Target, minor tail protein M: MQTFNFKVEQDYTVQNEPSVVILKFADGYEQTAPKGLNHNLKKYQGITVKANKAEAVKIQQFLNAHGGYKKFNWRDRTSDETVTVRCRSWSSTKLGAVIEFTLNFDEVI

Starting minibinder: SVEEAIATINTLIFVPDLDISDNEEGIRKHKRAVKNGEGSLGYNKRMVVSNKVAARANRKAKRALQALKAALQQ

Backbone model:
């Protein structure tokens, strides 16, 4: 498993959507529990990387080699954890001398 | 057709093998983080357990696919 080591901008969104199971009983009592051990796998949205031409080639090669389905490691600076993620979607735009990537990572096991 | 089902099963077996390898590496990674005091103890201990559970599930899925393929080839 490879690691995504390219410097990202600090302003990405960490989305939390915990999944729970709610059991409702005839007397109006409700029991709530996490749907599973990893019921709050995170989504990292709007990750931005600004790169020169040489670095942009490396980023594109990394993302293409993972193909939207292969897992890789990444250090989430907001939690300081090294998480396992997939990048299912990305885009790039040339902004003068820089190429800007916008990435979305889904936390996986 | 039986031939199409077998071809689909052969493709599907590739997924559990890749995921089992990733789970085993995940166990090693998160155990190392716990041992070295890296990151959050609770998160890394949970990820060790999660990767073990996932590996077991993936091995079970692979065995089920192999059994189905064998049944279709008889």
């Amino acid at each position: 498993m490879q690691t995504f080591n390219f410097k990202v901008e600090q302003d990405y969104t960490v989305q939390n959507e915990p999944s729970v199971v709610i059991l409702k009983f005839a007397d109006g009592y409700e029991q709530t529990a996490p749907k599973g051990l990893n019921h709050n796998l995170k989504k990292y949205q709007g990750i931005t990387v600004k790169a020169n031409k040489a670095e942009a080639v490396k980023i594109q090669q990394f993302l293409n080699a993972h193909g939207g389905y292969k897992k890789f490691n990444w250090r989430d600076r907001t939690s300081d954890e090294t998480v396992t993620v997939r990048c299912r979607s990305w885009s790039s735009t040339k902004l003068g001398a820089v190429i800007e990537f916008t990435l979305n990572f889904d936390e996986v096991i | 057709s039986v031939e199409e089902a077998i071809a689909t099963i052969n493709t599907l077996i590739f997924v559990p093998d890749l995921d089992i390898s990733d789970n085993e590496e995940g166990i090693r990674k998160h155990k190392r983080a716990v041992k070295n005091g890296e990151g959050s103890l609770g998160y890394n201990k949970r990820m060790v357990v999660s990767n073990k559970v996932a590996a077991r599930a993936n091995r079970k899925a692979k065995r089920a696919l192999q059994a189905l393929k064998a049944a279709l080839q008889q």

All structures and binding effects here were computed rather than measured, and could be mistaken.

## Mutant 1

With the binder swaps D to S at position 22 and R to M at position 46, the predicted hold was looser than that of the reference (the best design so far, here the start). D22 in helix 1 had rested against target M1 and K71, and R46 in helix 2 against target L37. Neither replacement kept a steady contact. Binder V49 also lost target L37, while M47 and S50 lost target I109, suggesting that the wider interface had loosened.

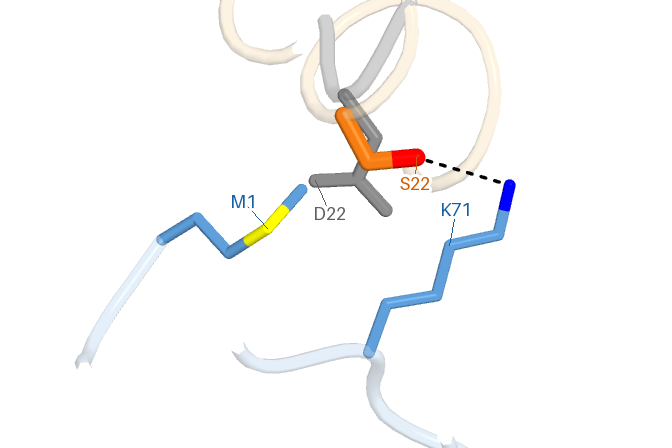
D to S at position 22 beside target M1 and K71, with the old side chain gray, the new one orange and target residues blue. Throughout, dashed lines are the polar contacts of just the one model drawn; the text goes by what most predictions agree on, which may be fewer bonds.

## Mutant 2

Predicted consequence of Y to H at position 43 and S to L at position 50: greatly weakened binding. Y43 had lain against target E81 and hydrogen-bonded to target E107, while S50 had bonded to target N38 and touched target I109. No reliable pose emerged, but histidine's shorter reach and leucine's lack of a hydroxyl may have cost those bonds.

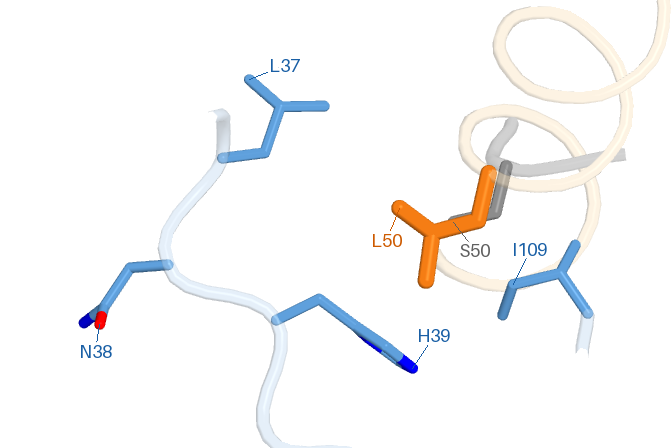
S to L at position 50, near target L37, N38 and I109.

## Mutant 3

N to L at position 51 with A to S at position 54 likely disfavored complex formation strongly. Both original residues had only grazed target I109, and the mutant could not be placed confidently, so the contacts left this loss unexplained.

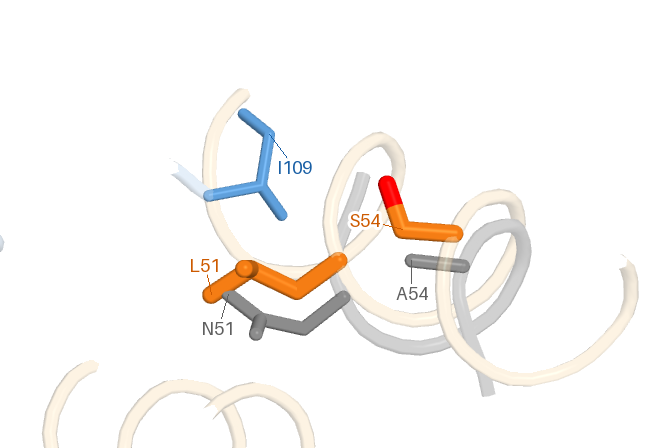
The swaps at positions 51 and 54, overlaid on the reference pose near target I109.

## Mutant 4

With L to T at position 18 and D to F at position 22, the modelled hold was far looser than the reference's. L18 had packed against target Y69, and D22 against target M1 and K71. The new pose was uncertain, but threonine offers less nonpolar surface, and bulky phenylalanine may have crowded its site.

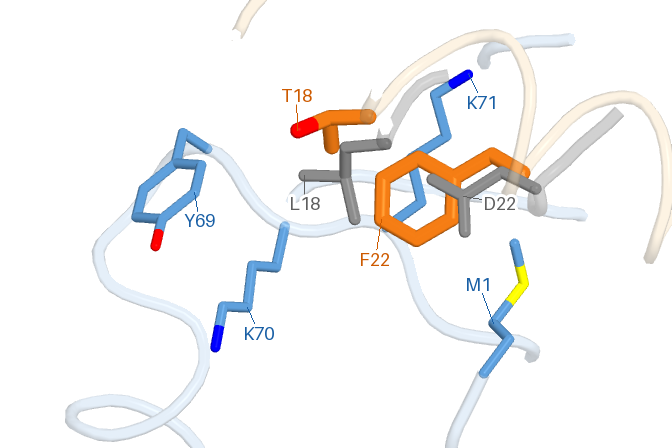
The swaps at positions 18 and 22, overlaid on the reference pose near target M1, Y69 and K71.

## Mutant 5

Y to E at position 43 and A to G at position 54 greatly weakened predicted binding, leaving no dependable pose. Glutamate put a negative charge where tyrosine had met the target's acidic E81 and E107, plausibly causing repulsion. Glycine may also have destabilized helix 2.

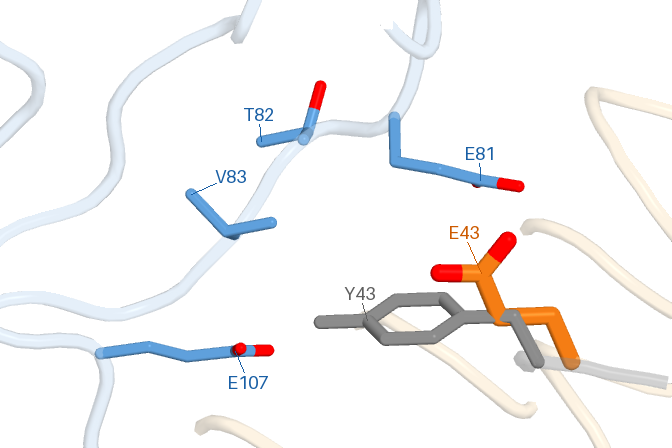
Y to E at position 43, overlaid on the reference pose near target E81 and E107.

## Mutant 6

D to G at position 22, N to L at position 23 and K to H at position 29 likely made complex formation much less favorable. K29 had hydrogen-bonded to the target's N73, T84 and T82 backbone, whereas N23 had only brushed target K71 and I109. Histidine may have fallen short of lysine's partners, and glycine has no side chain to offer target M1 or K71, though no trustworthy pose confirmed either idea.

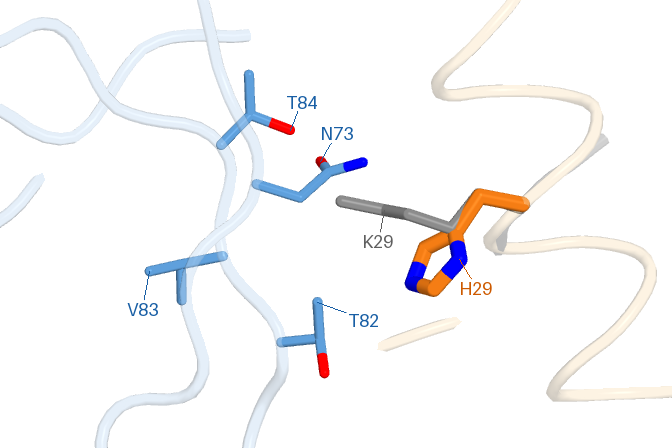
K to H at position 29, overlaid on the reference pose near target N73, T82 and T84.

## Mutant 7

Judged against the reference, K to D at position 29 with Y to H at position 43 gave a far looser predicted hold. The mutant's placement was unresolved. Both swaps shortened hydrogen-bonding side chains, and aspartate presumably could not replace lysine as a donor to the target's T82 backbone.

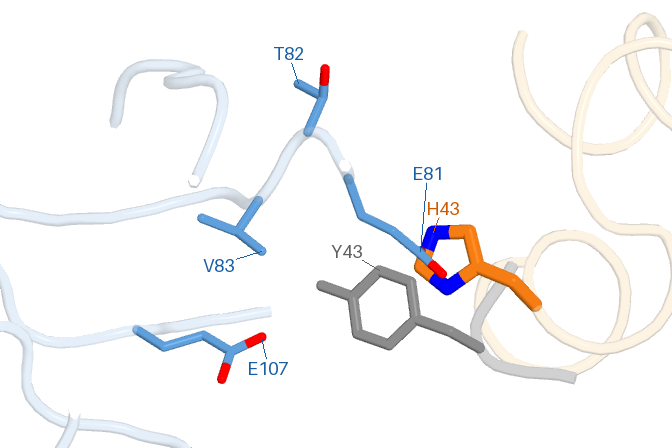
Y to H at position 43, near target E81 and E107.

## Mutant 8

Computed consequence of H to K at position 30 and Y to Q at position 43: much weaker binding, with no reliable pose. H30 had scarcely reached target T82, so losing the tyrosine ring against target E81 seemed the likelier cause, although the swaps were not tested separately.

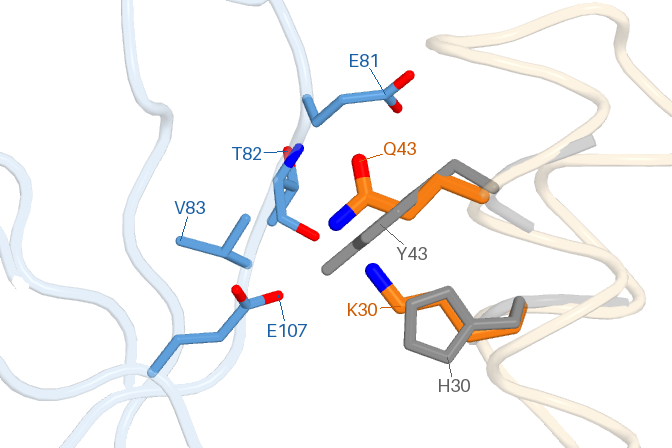
The swaps at positions 30 and 43, overlaid on the reference pose near target E81, T82 and E107.

## Mutant 9

K to R at position 29, R to E at position 46 and S to L at position 50 likely disfavored complex formation heavily. The swaps reshaped the donor facing target N73 and T84, reversed a charge beside target L37 and removed the hydroxyl bonded to target N38. With the pose in doubt, any of these could have contributed.

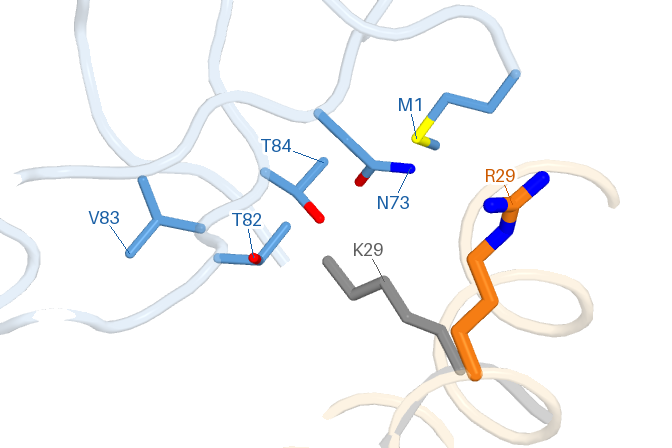
K to R at position 29, overlaid on the reference pose near target N73, T82 and T84.

## Mutant 10

With R to K at positions 32 and 46 and S to L at position 50, the expected hold was looser than the reference's. Position 32 had no lasting contact either way. K46 only skimmed target L37, and binder V49 lost it. L50 packed against target L37, N38 and I109 but lacked serine's hydrogen bond to N38, hinting that extra nonpolar bulk was a poor substitute.

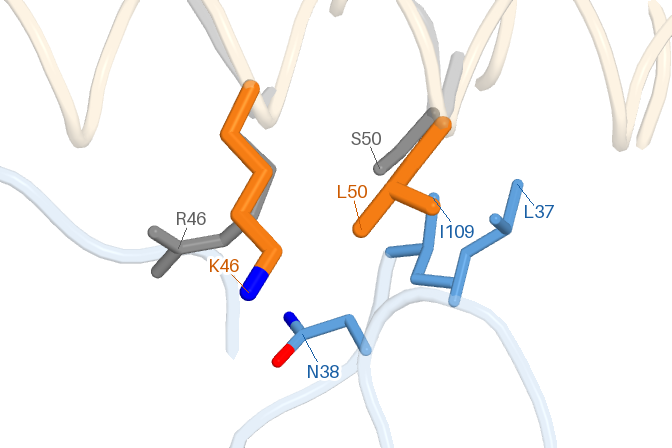
The swaps at positions 46 and 50, near target L37, N38 and I109.

## Mutant 11

P to K at position 16 and K to F at position 29 strengthened predicted binding. F29 traded lysine's hydrogen bonds for packing against target T82, and binder L18 gained contact with target K70. Position 16 had no steady partner before or after, but removing proline may have regularized helix 1. Either swap could have been responsible, and both were carried into the new reference.

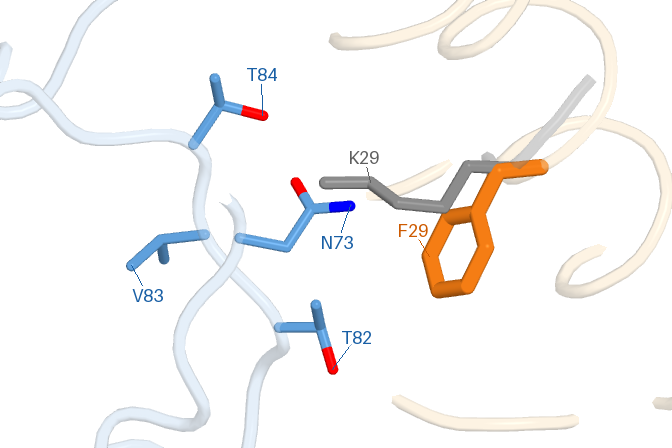
K to F at position 29, near target N73, T82 and T84.

## Mutant 12

D to R at position 22, E to R at position 25 and M to F at position 47 likely hindered complex formation severely. D22 had touched target M1 and K71, E25 had bonded to the target's M1 backbone, and M47 had leaned on target I109. No clear pose emerged, but the arginines may have been repelled near K71, and rigid phenylalanine may have fitted less easily than methionine.

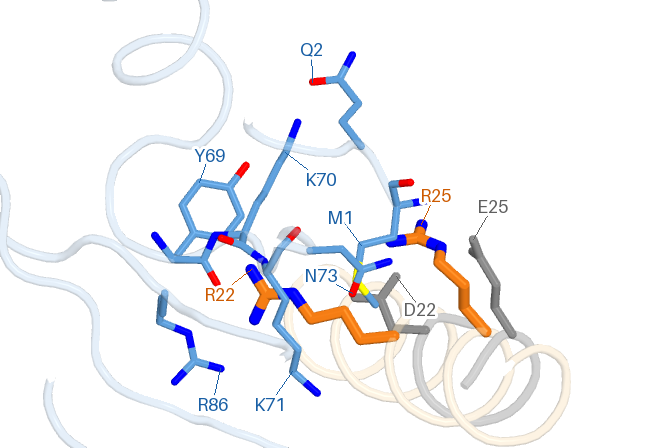
The swaps at positions 22 and 25, overlaid on the reference pose near target M1, K71 and R86.

## Mutant 13

Against the reference, N to T at position 23 with F to K at position 29 gave a far looser computed hold and an uncertain pose. Restoring lysine removed the ring resting on target T82. Lysine had supported a pose in the starting design, however, so replacing N23 may also have mattered, despite its faint contacts.

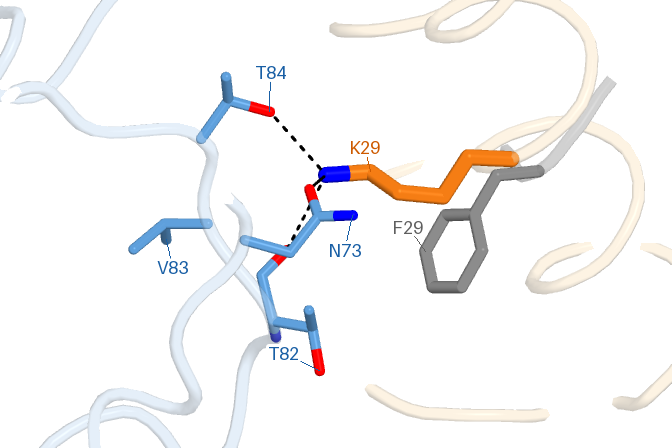
F to K at position 29, near target N73, T82 and T84.

## Mutant 14

Predicted consequence of N to V at position 23 and V to I at position 49: sharply weakened binding, without a dependable pose. V49 had touched target L37, and isoleucine is only slightly larger. Suspicion thus fell more on position 23, where valine removed a polar group near target K71 and I109.

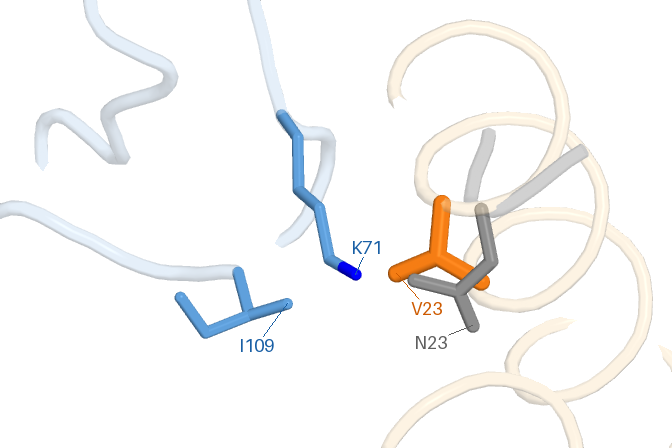
N to V at position 23, overlaid on the reference pose near target K71 and I109.

## Mutant 15

V to R at position 15, N to Y at position 51 and A to V at position 54 likely disfavored complex formation strongly. V15 had sat against target Y69, while the other two had grazed target I109. All three replacements were larger and may have caused crowding, though the pose was too uncertain to tell.

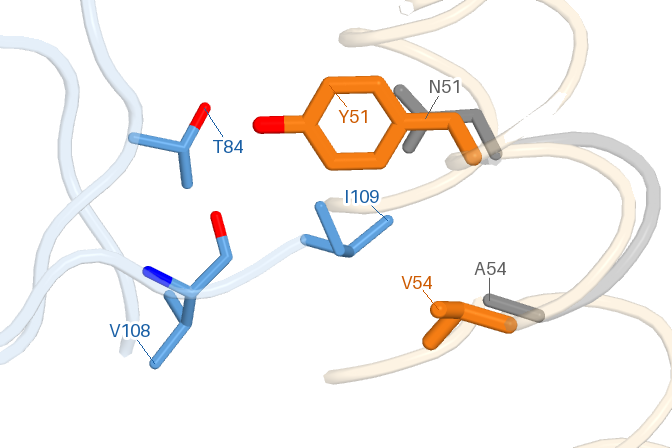
The swaps at positions 51 and 54, overlaid on the reference pose near target V108 and I109.

## Mutant 16

With D to E at position 19 and R to F at position 46, the modelled hold was far looser than the reference's, and the placement unreliable. D19 had formed a salt bridge with target K71, which glutamate's extra length may have misaligned. Phenylalanine might also have fitted poorly where arginine had met target L37.

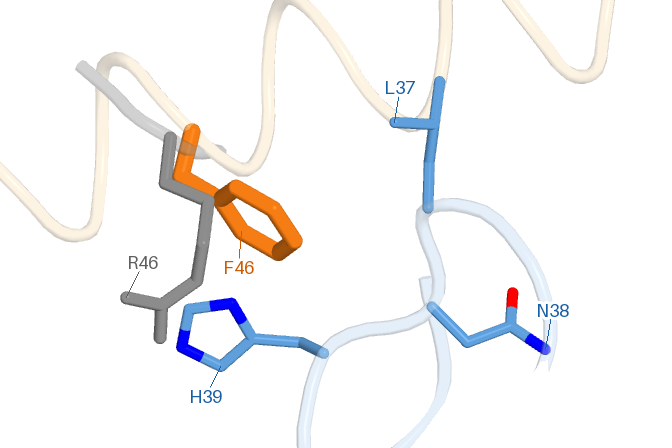
R to F at position 46, near target L37, N38 and H39.

## Mutant 17

D to S at position 22, S to N at position 40 and R to P at position 46 strengthened predicted binding, and all three were kept. S22 stayed against target M1 and hydrogen-bonded to target K71, while N40 preserved the loop's backbone bond to target E81. Neither P46 nor V49 held on to target L37. Elsewhere, binder N23 gained a hydrogen bond to the target's I109 backbone, N44 gained one to target E81, and Y43 reached target V83.

These gains suggested a small repositioning that no single swap could be credited with. The same serine had lacked steady contacts in mutant 1, so its role apparently depended on the accompanying swaps.

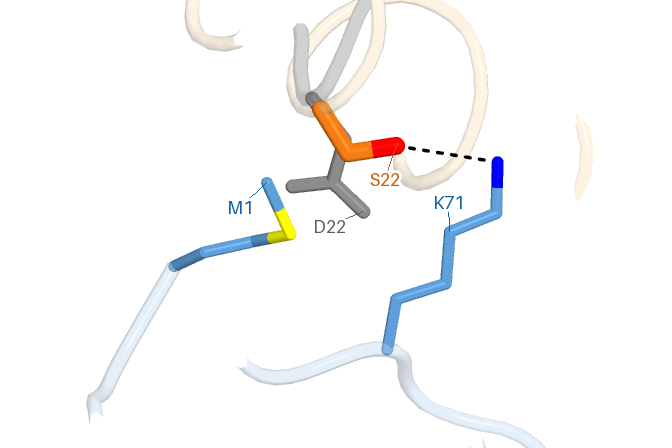
D to S at position 22, near target M1 and K71.

## What the predictions favored

Mutant 17 was the best overall, with a confidently modelled interface and far better predicted binding than the start. It carried the new residues K16, S22, F29, N40 and P46.

Final minibinder: SVEEAIATINTLIFVKDLDISSNEEGIRFHKRAVKNGEGNLGYNKPMVVSNKVAARANRKAKRALQALKAALQQ

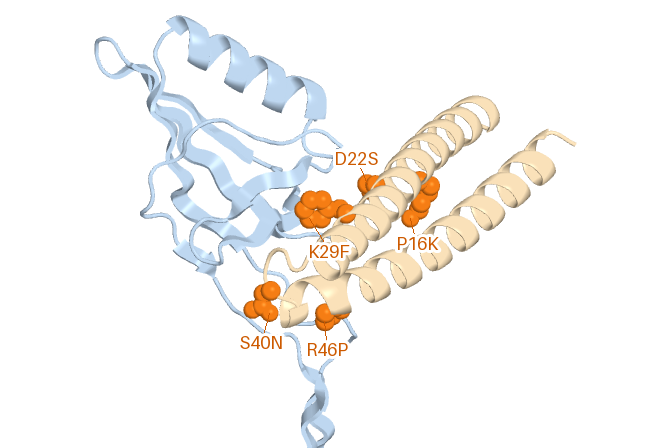
The final complex, with the target pale blue, the binder pale orange and side chains that differ from the start as orange spheres.

On binder helix 1, the predictions favored nonpolar V15 and L18 against target Y69 and K70, and acidic D19 and small, polar S22 at target K71. Polar N23 and E25 bonded to the backbone at the target's two ends, I109 and M1, while aromatic F29 covered target T82.

In the loop and helix 2, they favored N40, Y43 and N44 around target E81, with the tyrosine also reaching target V83 and E107. Flexible, nonpolar M47 met target I109, and small, polar S50 bonded to target N38. Contact with target L37 appeared dispensable.

The predictions argued against replacing Y43, putting leucine at position 50, placing branched side chains at position 23, or adding bulk or positive charge near target K71. Lightly touching positions such as 51 and 54 could not be assumed safe to change either. Because every mutant combined swaps, each of these preferences remained an inference.